Researcher: The target is a Nudix hydrolase domain-containing protein from the Patescibacteria group.

Target sequence: MATDYTYARSAPVLVIYVKYKDKVLLAKRSDKMITYKGLWSCLAGFVDDEKTMEEKVIYEIEEELGLKKEDIKSVIKGDTYLFIDQELDREWIRHLYLVEITSPSIKLSWEHSEYVWITPGDKNEKGYKTTPGFSEDLKKALALAGN

Starting minibinder sequence: MISYKLFKLILGYVAWAAYGAEDVPPFDSLSREERREFRELIVELWKESEAENPKELYEYIARRMR

Co-folded model of the target and the binder:
Amino acid sequence: MATDYTYARSAPVLVIYVKYKDKVLLAKRSDKMITYKGLWSCLAGFVDDEKTMEEKVIYEIEEELGLKKEDIKSVIKGDTYLFIDQELDREWIRHLYLVEITSPSIKLSWEHSEYVWITPGDKNEKGYKTTPGFSEDLKKALALAGN
Amino acid sequence: MISYKLFKLILGYVAWAAYGAEDVPPFDSLSREERREFRELIVELWKESEAENPKELYEYIARRMR
């Protein structure tokens, strides 16, 4: 059974940046989300059961983007770090992932209302009100691709 | 290492995360100093253990306490 972190002050989370070629996915959180309603972000999921983190990452890609495991080219684990959101009074233990997919043709779940593929950079990101720390975390994630 | 109190608190929190233990103290009951110490240690434990889920983290912490 999965642990319910919905209202937890401290929670372990996956933060999953999805890329297709030179573009990165931004998805707008739906108004049904408990936190960060209407903000643009990467994918996220709780570390809430006995699956490995990679298994959870793949699960989130399949569930949130309507893709198959075969559409996933790579899964790269990045840093683990703490993010404190003082406004929400929440602490996220973030496990960073970069995922490359082979097809940009996705189908969003109910958790997101819109998506765009953008080339990373301040100019391209300015038009999107993003979750706290997004830009710095995106830079960390994209650095993993230079392996 | 850290105080016994803090170690028990972290172990209890991770036990809740791993197994759904019901007797975990509320996070808000921590003093400011306990929260600071928690923050410094919890990320280190995730990284040091290389745990893939909360159950693996709990087992790592429990062995380290022996």

Modeller: All structures and outcomes here are computed predictions, with no experimental confirmation.

Researcher: Is F27→M/D28→P/E52→P likely to hurt the interaction?

Modeller: Yes, it likely does, so the starting design remains our template. There, binder F27 rests against target R9, S10 and E91, binder D28 pairs with target R9, and binder E52 makes a backbone hydrogen bond with target M53. Proline has neither a charge nor an amide hydrogen, which may matter, but the candidate has no reliable pose to inspect.

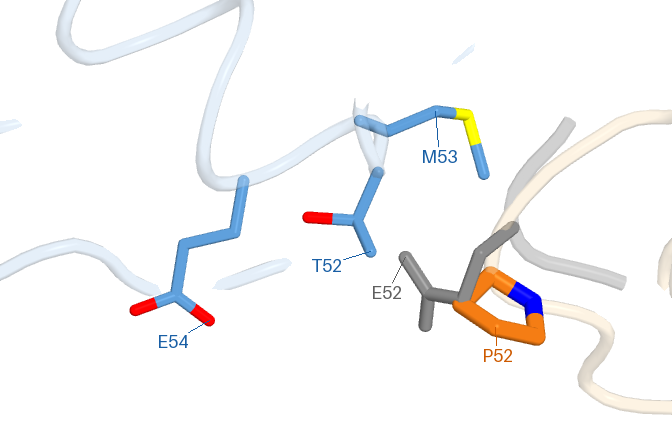
Binder E52→P beside target T52, M53 and E54, with the old side chain gray, the new one orange and target residues blue. These views use one predicted model apiece and draw its polar contacts as dashes; some don't hold up in repeat predictions, and the text doesn't count them.

Researcher: Does K47→L/A51→L/E52→F bind less or more avidly than the template?

Modeller: Far less avidly, the prediction says. Leucine cannot keep binder K47's salt bridge to target D79, and the other replacements add bulk to the loop beside target T52 and M53. Either could be costly, though the new contacts are uncertain.

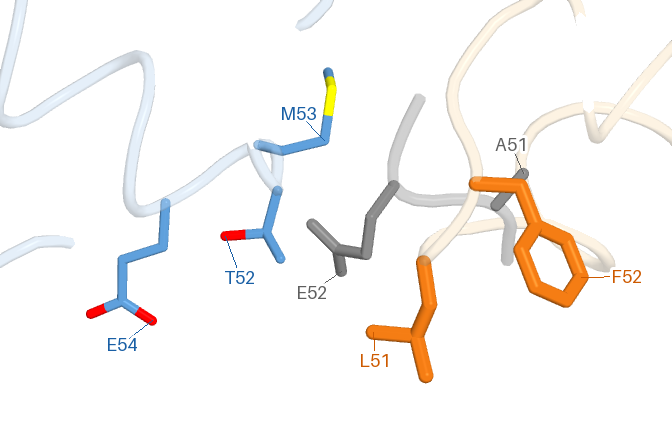
Binder E52→F and A51→L near target T52, M53 and E54.

Researcher: Would you expect D28→Q/V43→W to destabilise the complex?

Modeller: Yes, it is likely destabilised. Binder V43, on helix 2, sits against target strand residues T80, Y81 and L82, where tryptophan may not fit. Glutamine also removes the charge facing target R9. With no dependable pose, both explanations are inferences.

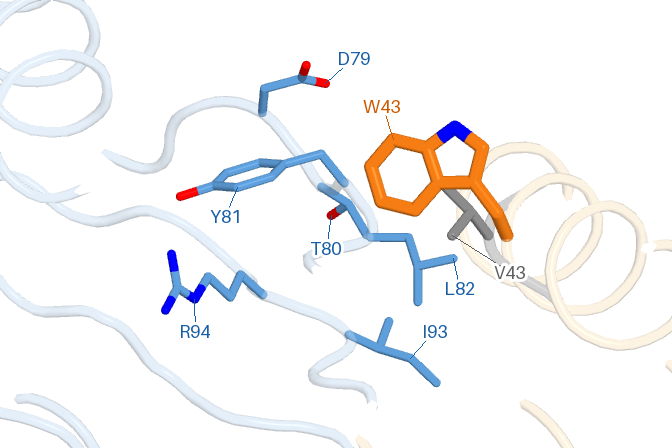
Binder V43→W laid onto the template's pose, near target T80, Y81, L82 and I93.

Researcher: Does R35→M/N53→E harm the interaction?

Modeller: Yes, it is predicted to. Methionine removes a positive charge near target R9, which looks helpful. However, binder N53 hydrogen-bonds to the backbone of target E50, and glutamate would put a negative charge beside that acidic loop. The candidate cannot be placed reliably, so the effects stay unresolved.

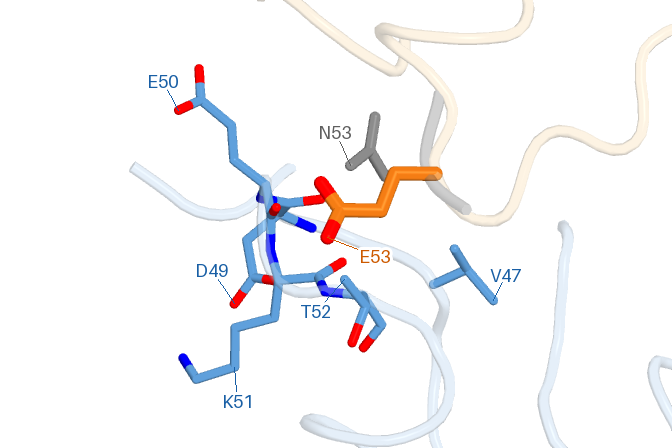
Binder N53→E laid onto the template's pose, near target D49, E50 and K51.

Researcher: Is Y13→A/F27→V/D28→S a more or less avid binder?

Modeller: Much less avid, as modelled. In the template, binder Y13 hydrogen-bonds to the backbone of target S10, while binder F27 and D28 engage target R9. Shrinking all three probably strips that patch of support, although no trustworthy pose emerges.

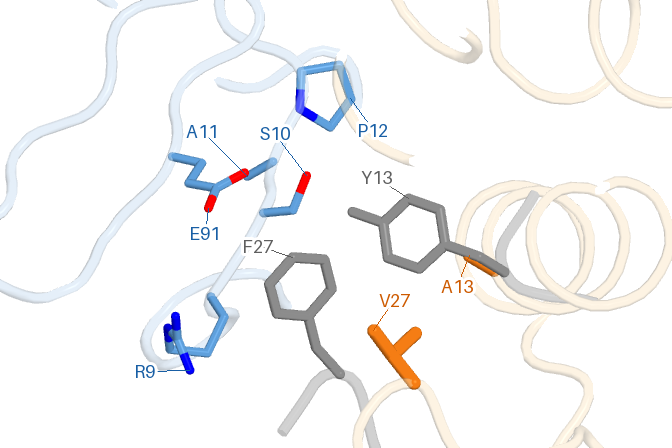
Binder F27→V and Y13→A laid onto the template's pose, near target R9, S10 and E91.

Researcher: Would Y13→W/F38→I/R39→V make the complex less stable?

Modeller: No, it is likely much more stable, and this becomes the template. Binder W13 gives up tyrosine's hydrogen bond but reaches beyond target S10 to P12 and I93. Binder V39 loses arginine's salt bridge to target E91 and lies against target L82, E91 and I93, while binder I38 makes no lasting contact. Binder R32 and R35 now pair with target D89, as binder D28 loses its bridge to target R9. Better cover of the nonpolar strand surface may explain the gain, but no single replacement can be credited.

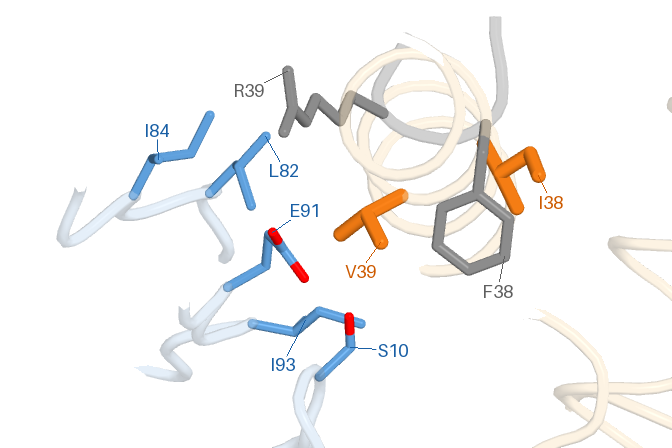
Binder R39→V and F38→I with target S10, L82, I84, E91 and I93.

Researcher: Is F27→Y/K47→M likely to weaken the interaction?

Modeller: Yes, a large loss is predicted. Binder residue 27 touches target S10 either way, but binder M47 loses lysine's salt bridge to target D79 and only grazes target T80. Binder A17 also slips off target Y5. The missing charge is a plausible cause, though it is not isolated.

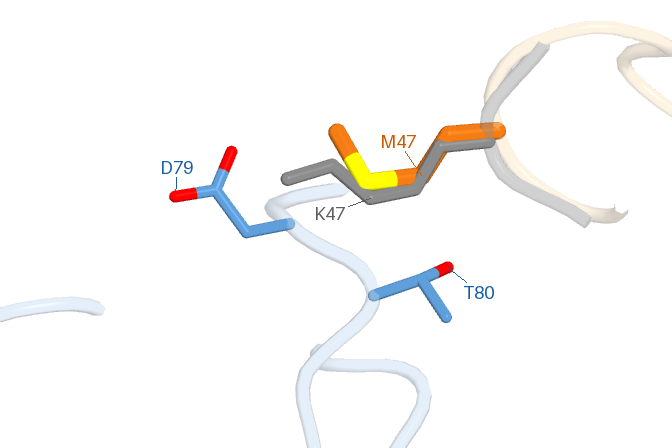
Binder K47→M beside target D79 and T80.

Researcher: Does A18→G/E50→G/P54→V bind less or more avidly than the template?

Modeller: More avidly, by prediction, so it is the new template. Neither glycine holds a target contact, and binder V54 only brushes target Y5, P12 and V47, where proline rested on V47. The pose shifts, letting binder S3 hydrogen-bond to target Y5 and the backbone of target V47, while binder W13 leaves target P12 and I93. The benefit seems to come indirectly, through this repositioning.

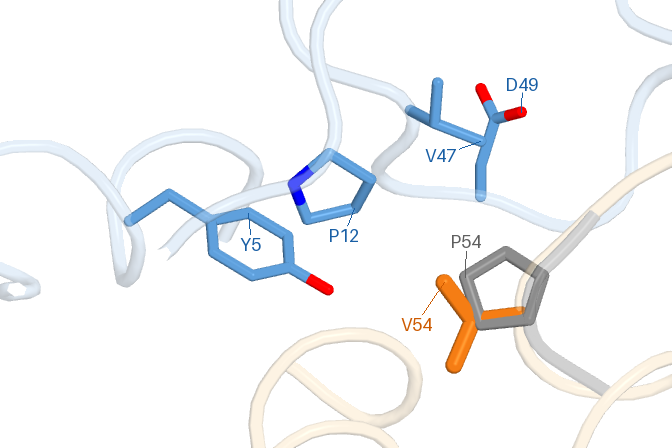
Binder P54→V with target Y5, P12, V47 and D49.

Researcher: Would you expect S3→R/R36→V/K47→H to destabilise the complex?

Modeller: Yes, that is the expectation. Binder R3 loses serine's hydrogen bonds, perhaps because it is too long for the site, and binder Y4 and F7 lose contacts too. Binder V36 keeps target I84 and adds E91, while binder H47 trades the salt bridge for a hydrogen bond to target T80's backbone. Those additions apparently do not compensate.

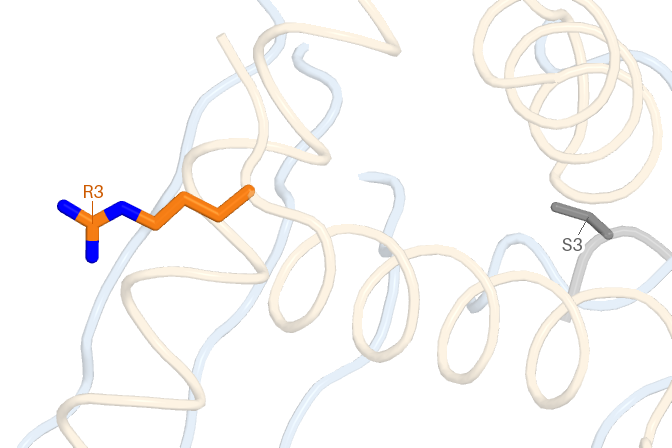
Binder S3→R, with the old binder laid onto the new pose.

Researcher: Is V43→K/V54→W likely to hurt?

Modeller: Yes, severely, in the prediction. Binder V43 nestles among target T80, Y81, L82 and I93, where lysine would probably bury a charge. Tryptophan may also crowd the spot near target Y5, P12 and V47. The pose is too uncertain to tell.

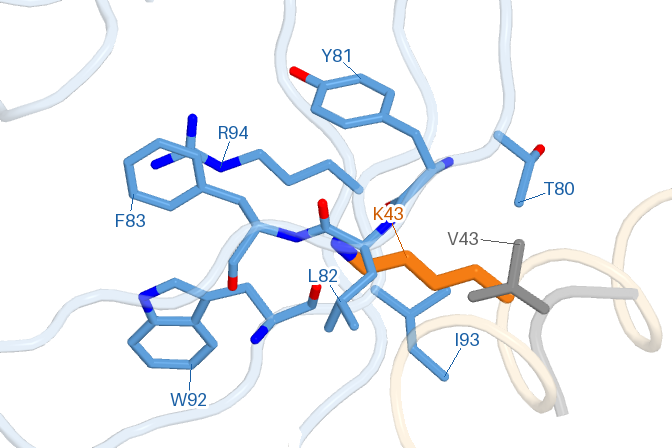
Binder V43→K laid onto the template's pose, near target T80, Y81, L82 and I93.

Researcher: How avidly does L9→I/L41→E bind compared with the template?

Modeller: More avidly, as computed, and both replacements join the template. Neither position has a steady target contact before or after. Binder Y4 gains packing against target A2 and a hydrogen bond to its backbone, but the contacts do not show how the replacements bring that about.

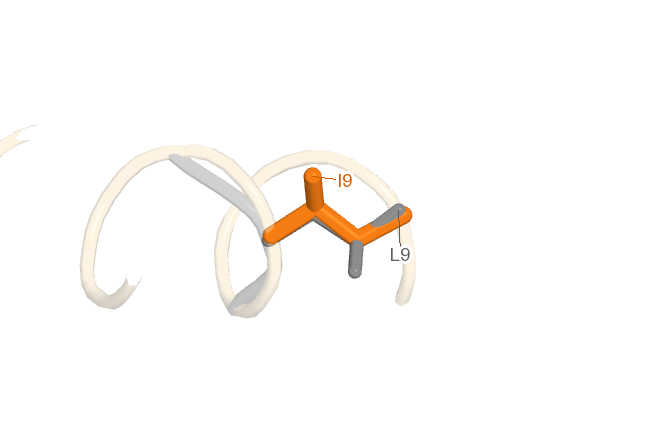
Binder L9→I, with no target residue near enough to draw.

Researcher: Would I61→V/M65→L destabilise the complex?

Modeller: Yes, it is likely greatly destabilised. These helix 3 positions hold no target contact in either version, yet the pose shifts. Binder W13 settles on target S10, A11 and P12, while binder S3 loses its hydrogen bonds. Altered packing within the binder may be responsible.

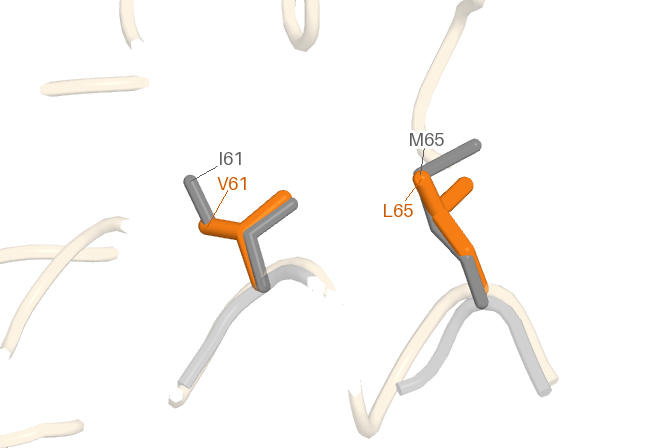
Binder I61→V and M65→L, with no target residue near enough to draw.

Researcher: Does R35→Q/R36→M/W46→N impair the interaction?

Modeller: Yes, it is predicted to suffer badly. Binder W46 spans target P12, M53, I93 and H95, a largely nonpolar patch that small, polar asparagine is unlikely to cover. Glutamine cannot keep binder R35's salt bridges to target D89 and E91, and binder R36's contact with target I84 may change. No reliable pose separates these effects.

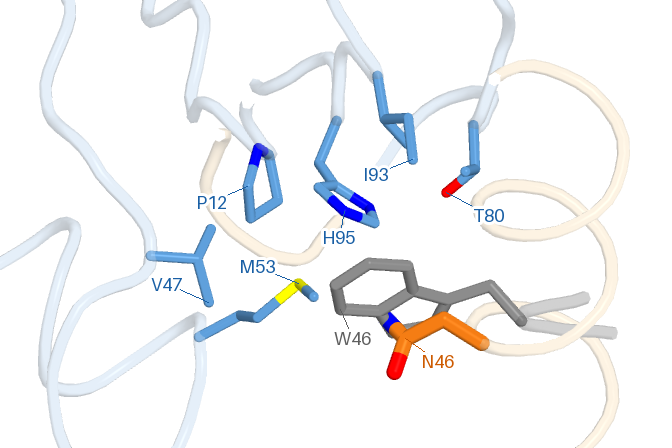
Binder W46→N laid onto the template's pose, near target P12, M53, I93 and H95.

Researcher: Is V14→L/E40→R/E59→A less or more avid than the template?

Modeller: Far less avid, by prediction. Binder residue 40 touches target L82 either way, and the other two make no persistent contact. Binder S3 again loses its hydrogen bonds as binder W13 gains target P12 and I93. The contacts at the replaced positions do not explain this.

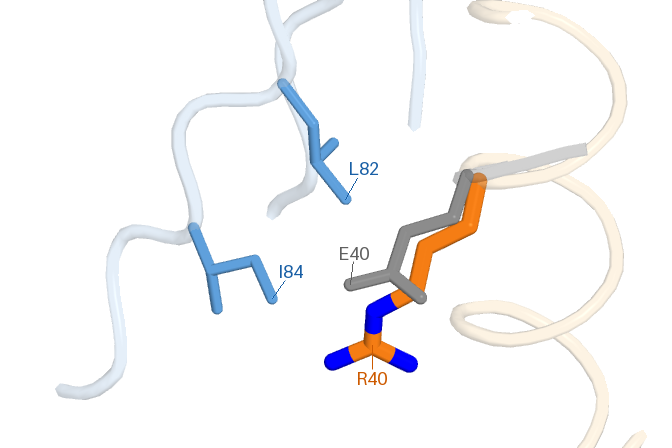
Binder E40→R beside target L82 and I84.

Researcher: Would you expect M1→W/Y4→D/E52→Q to make the complex less stable?

Modeller: Yes, I would expect it to be far less stable. Binder Y4 lies along target A2, T3, D4 and Y5, and aspartate loses that hold, possibly repelled by target D4. Binder W1 drops methionine's faint contact with target D48. Binder Q52 keeps the backbone pairing with target M53 but loses the additional hydrogen bond. The pose shifts, and binder S3's hydrogen bonds break.

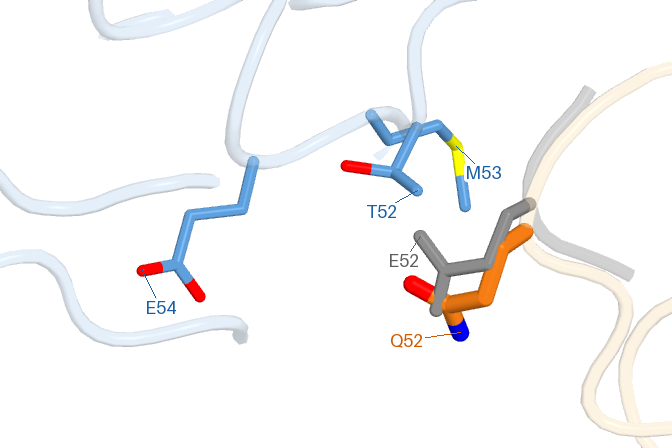
Binder E52→Q beside target T52, M53 and E54.

Researcher: Is F7→L/E40→R likely to hurt the interaction?

Modeller: Yes, the predicted loss is large. Binder F7 fits among target Y5, S10, A11, P12 and I93, whereas leucine keeps no steady contact. Binder R40 still touches target L82, but the pose shifts and binder S3 loses its hydrogen bonds. The ring probably matters, yet both candidates carrying E40→R fare far worse, so leucine cannot take all the blame.

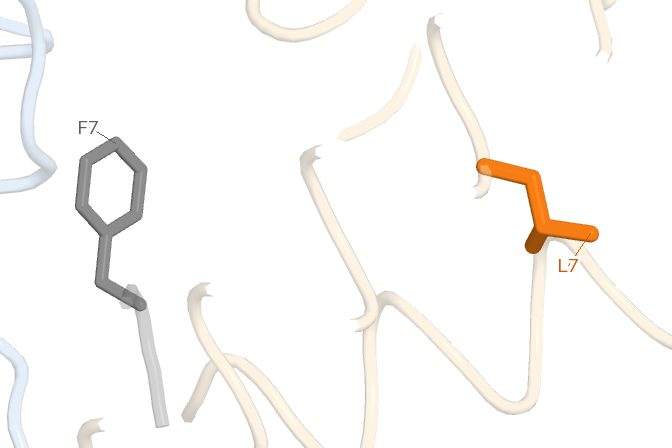
Binder F7→L, with the old binder laid onto the new pose.

Researcher: Which design is best overall?

Modeller: The template carrying Y13→W/F38→I/R39→V, A18→G/E50→G/P54→V and L9→I/L41→E. It is predicted to bind far better than the start, with a confidently modelled interface.

Final sequence: MISYKLFKIILGWVAWAGYGAEDVPPFDSLSREERREIVEEIVELWKESGAENVKELYEYIARRMR

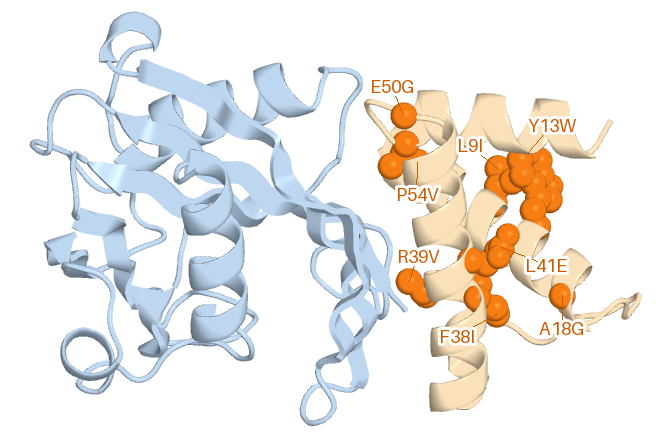
The final complex, with the target pale blue, the binder pale orange and side chains that differ from the start as orange spheres.

Researcher: What does this target want from a binder?

Modeller: On binder helix 1, the predictions favor a small hydrogen-bonding residue at position 3 for target Y5 and V47, and aromatic rings at 4 and 7 along the target's N-terminal stretch. On helix 2, they favor compact nonpolar side chains at 39, 42 and 43 over the strands around target L82 and I93, and a large aromatic at 46 against target P12, M53 and H95.

Around that core, they favor binder arginines at 32 and 35 facing the acidic patch of target D89 and E91, binder F27 and D28 beside target R9, and binder E52 and N53 hydrogen-bonding to the target backbone. Binder K47 also looks worth keeping, although its salt bridge is absent from the final model.

They disfavor bulk or charge at binder position 43, shrinking 46, and acids at 4 or 53, beside the target's own acids. Even mild replacements away from the interface can accompany a shifted pose and the loss of binder S3's hydrogen bonds. Since every candidate combines replacements, each of these preferences remains an inference.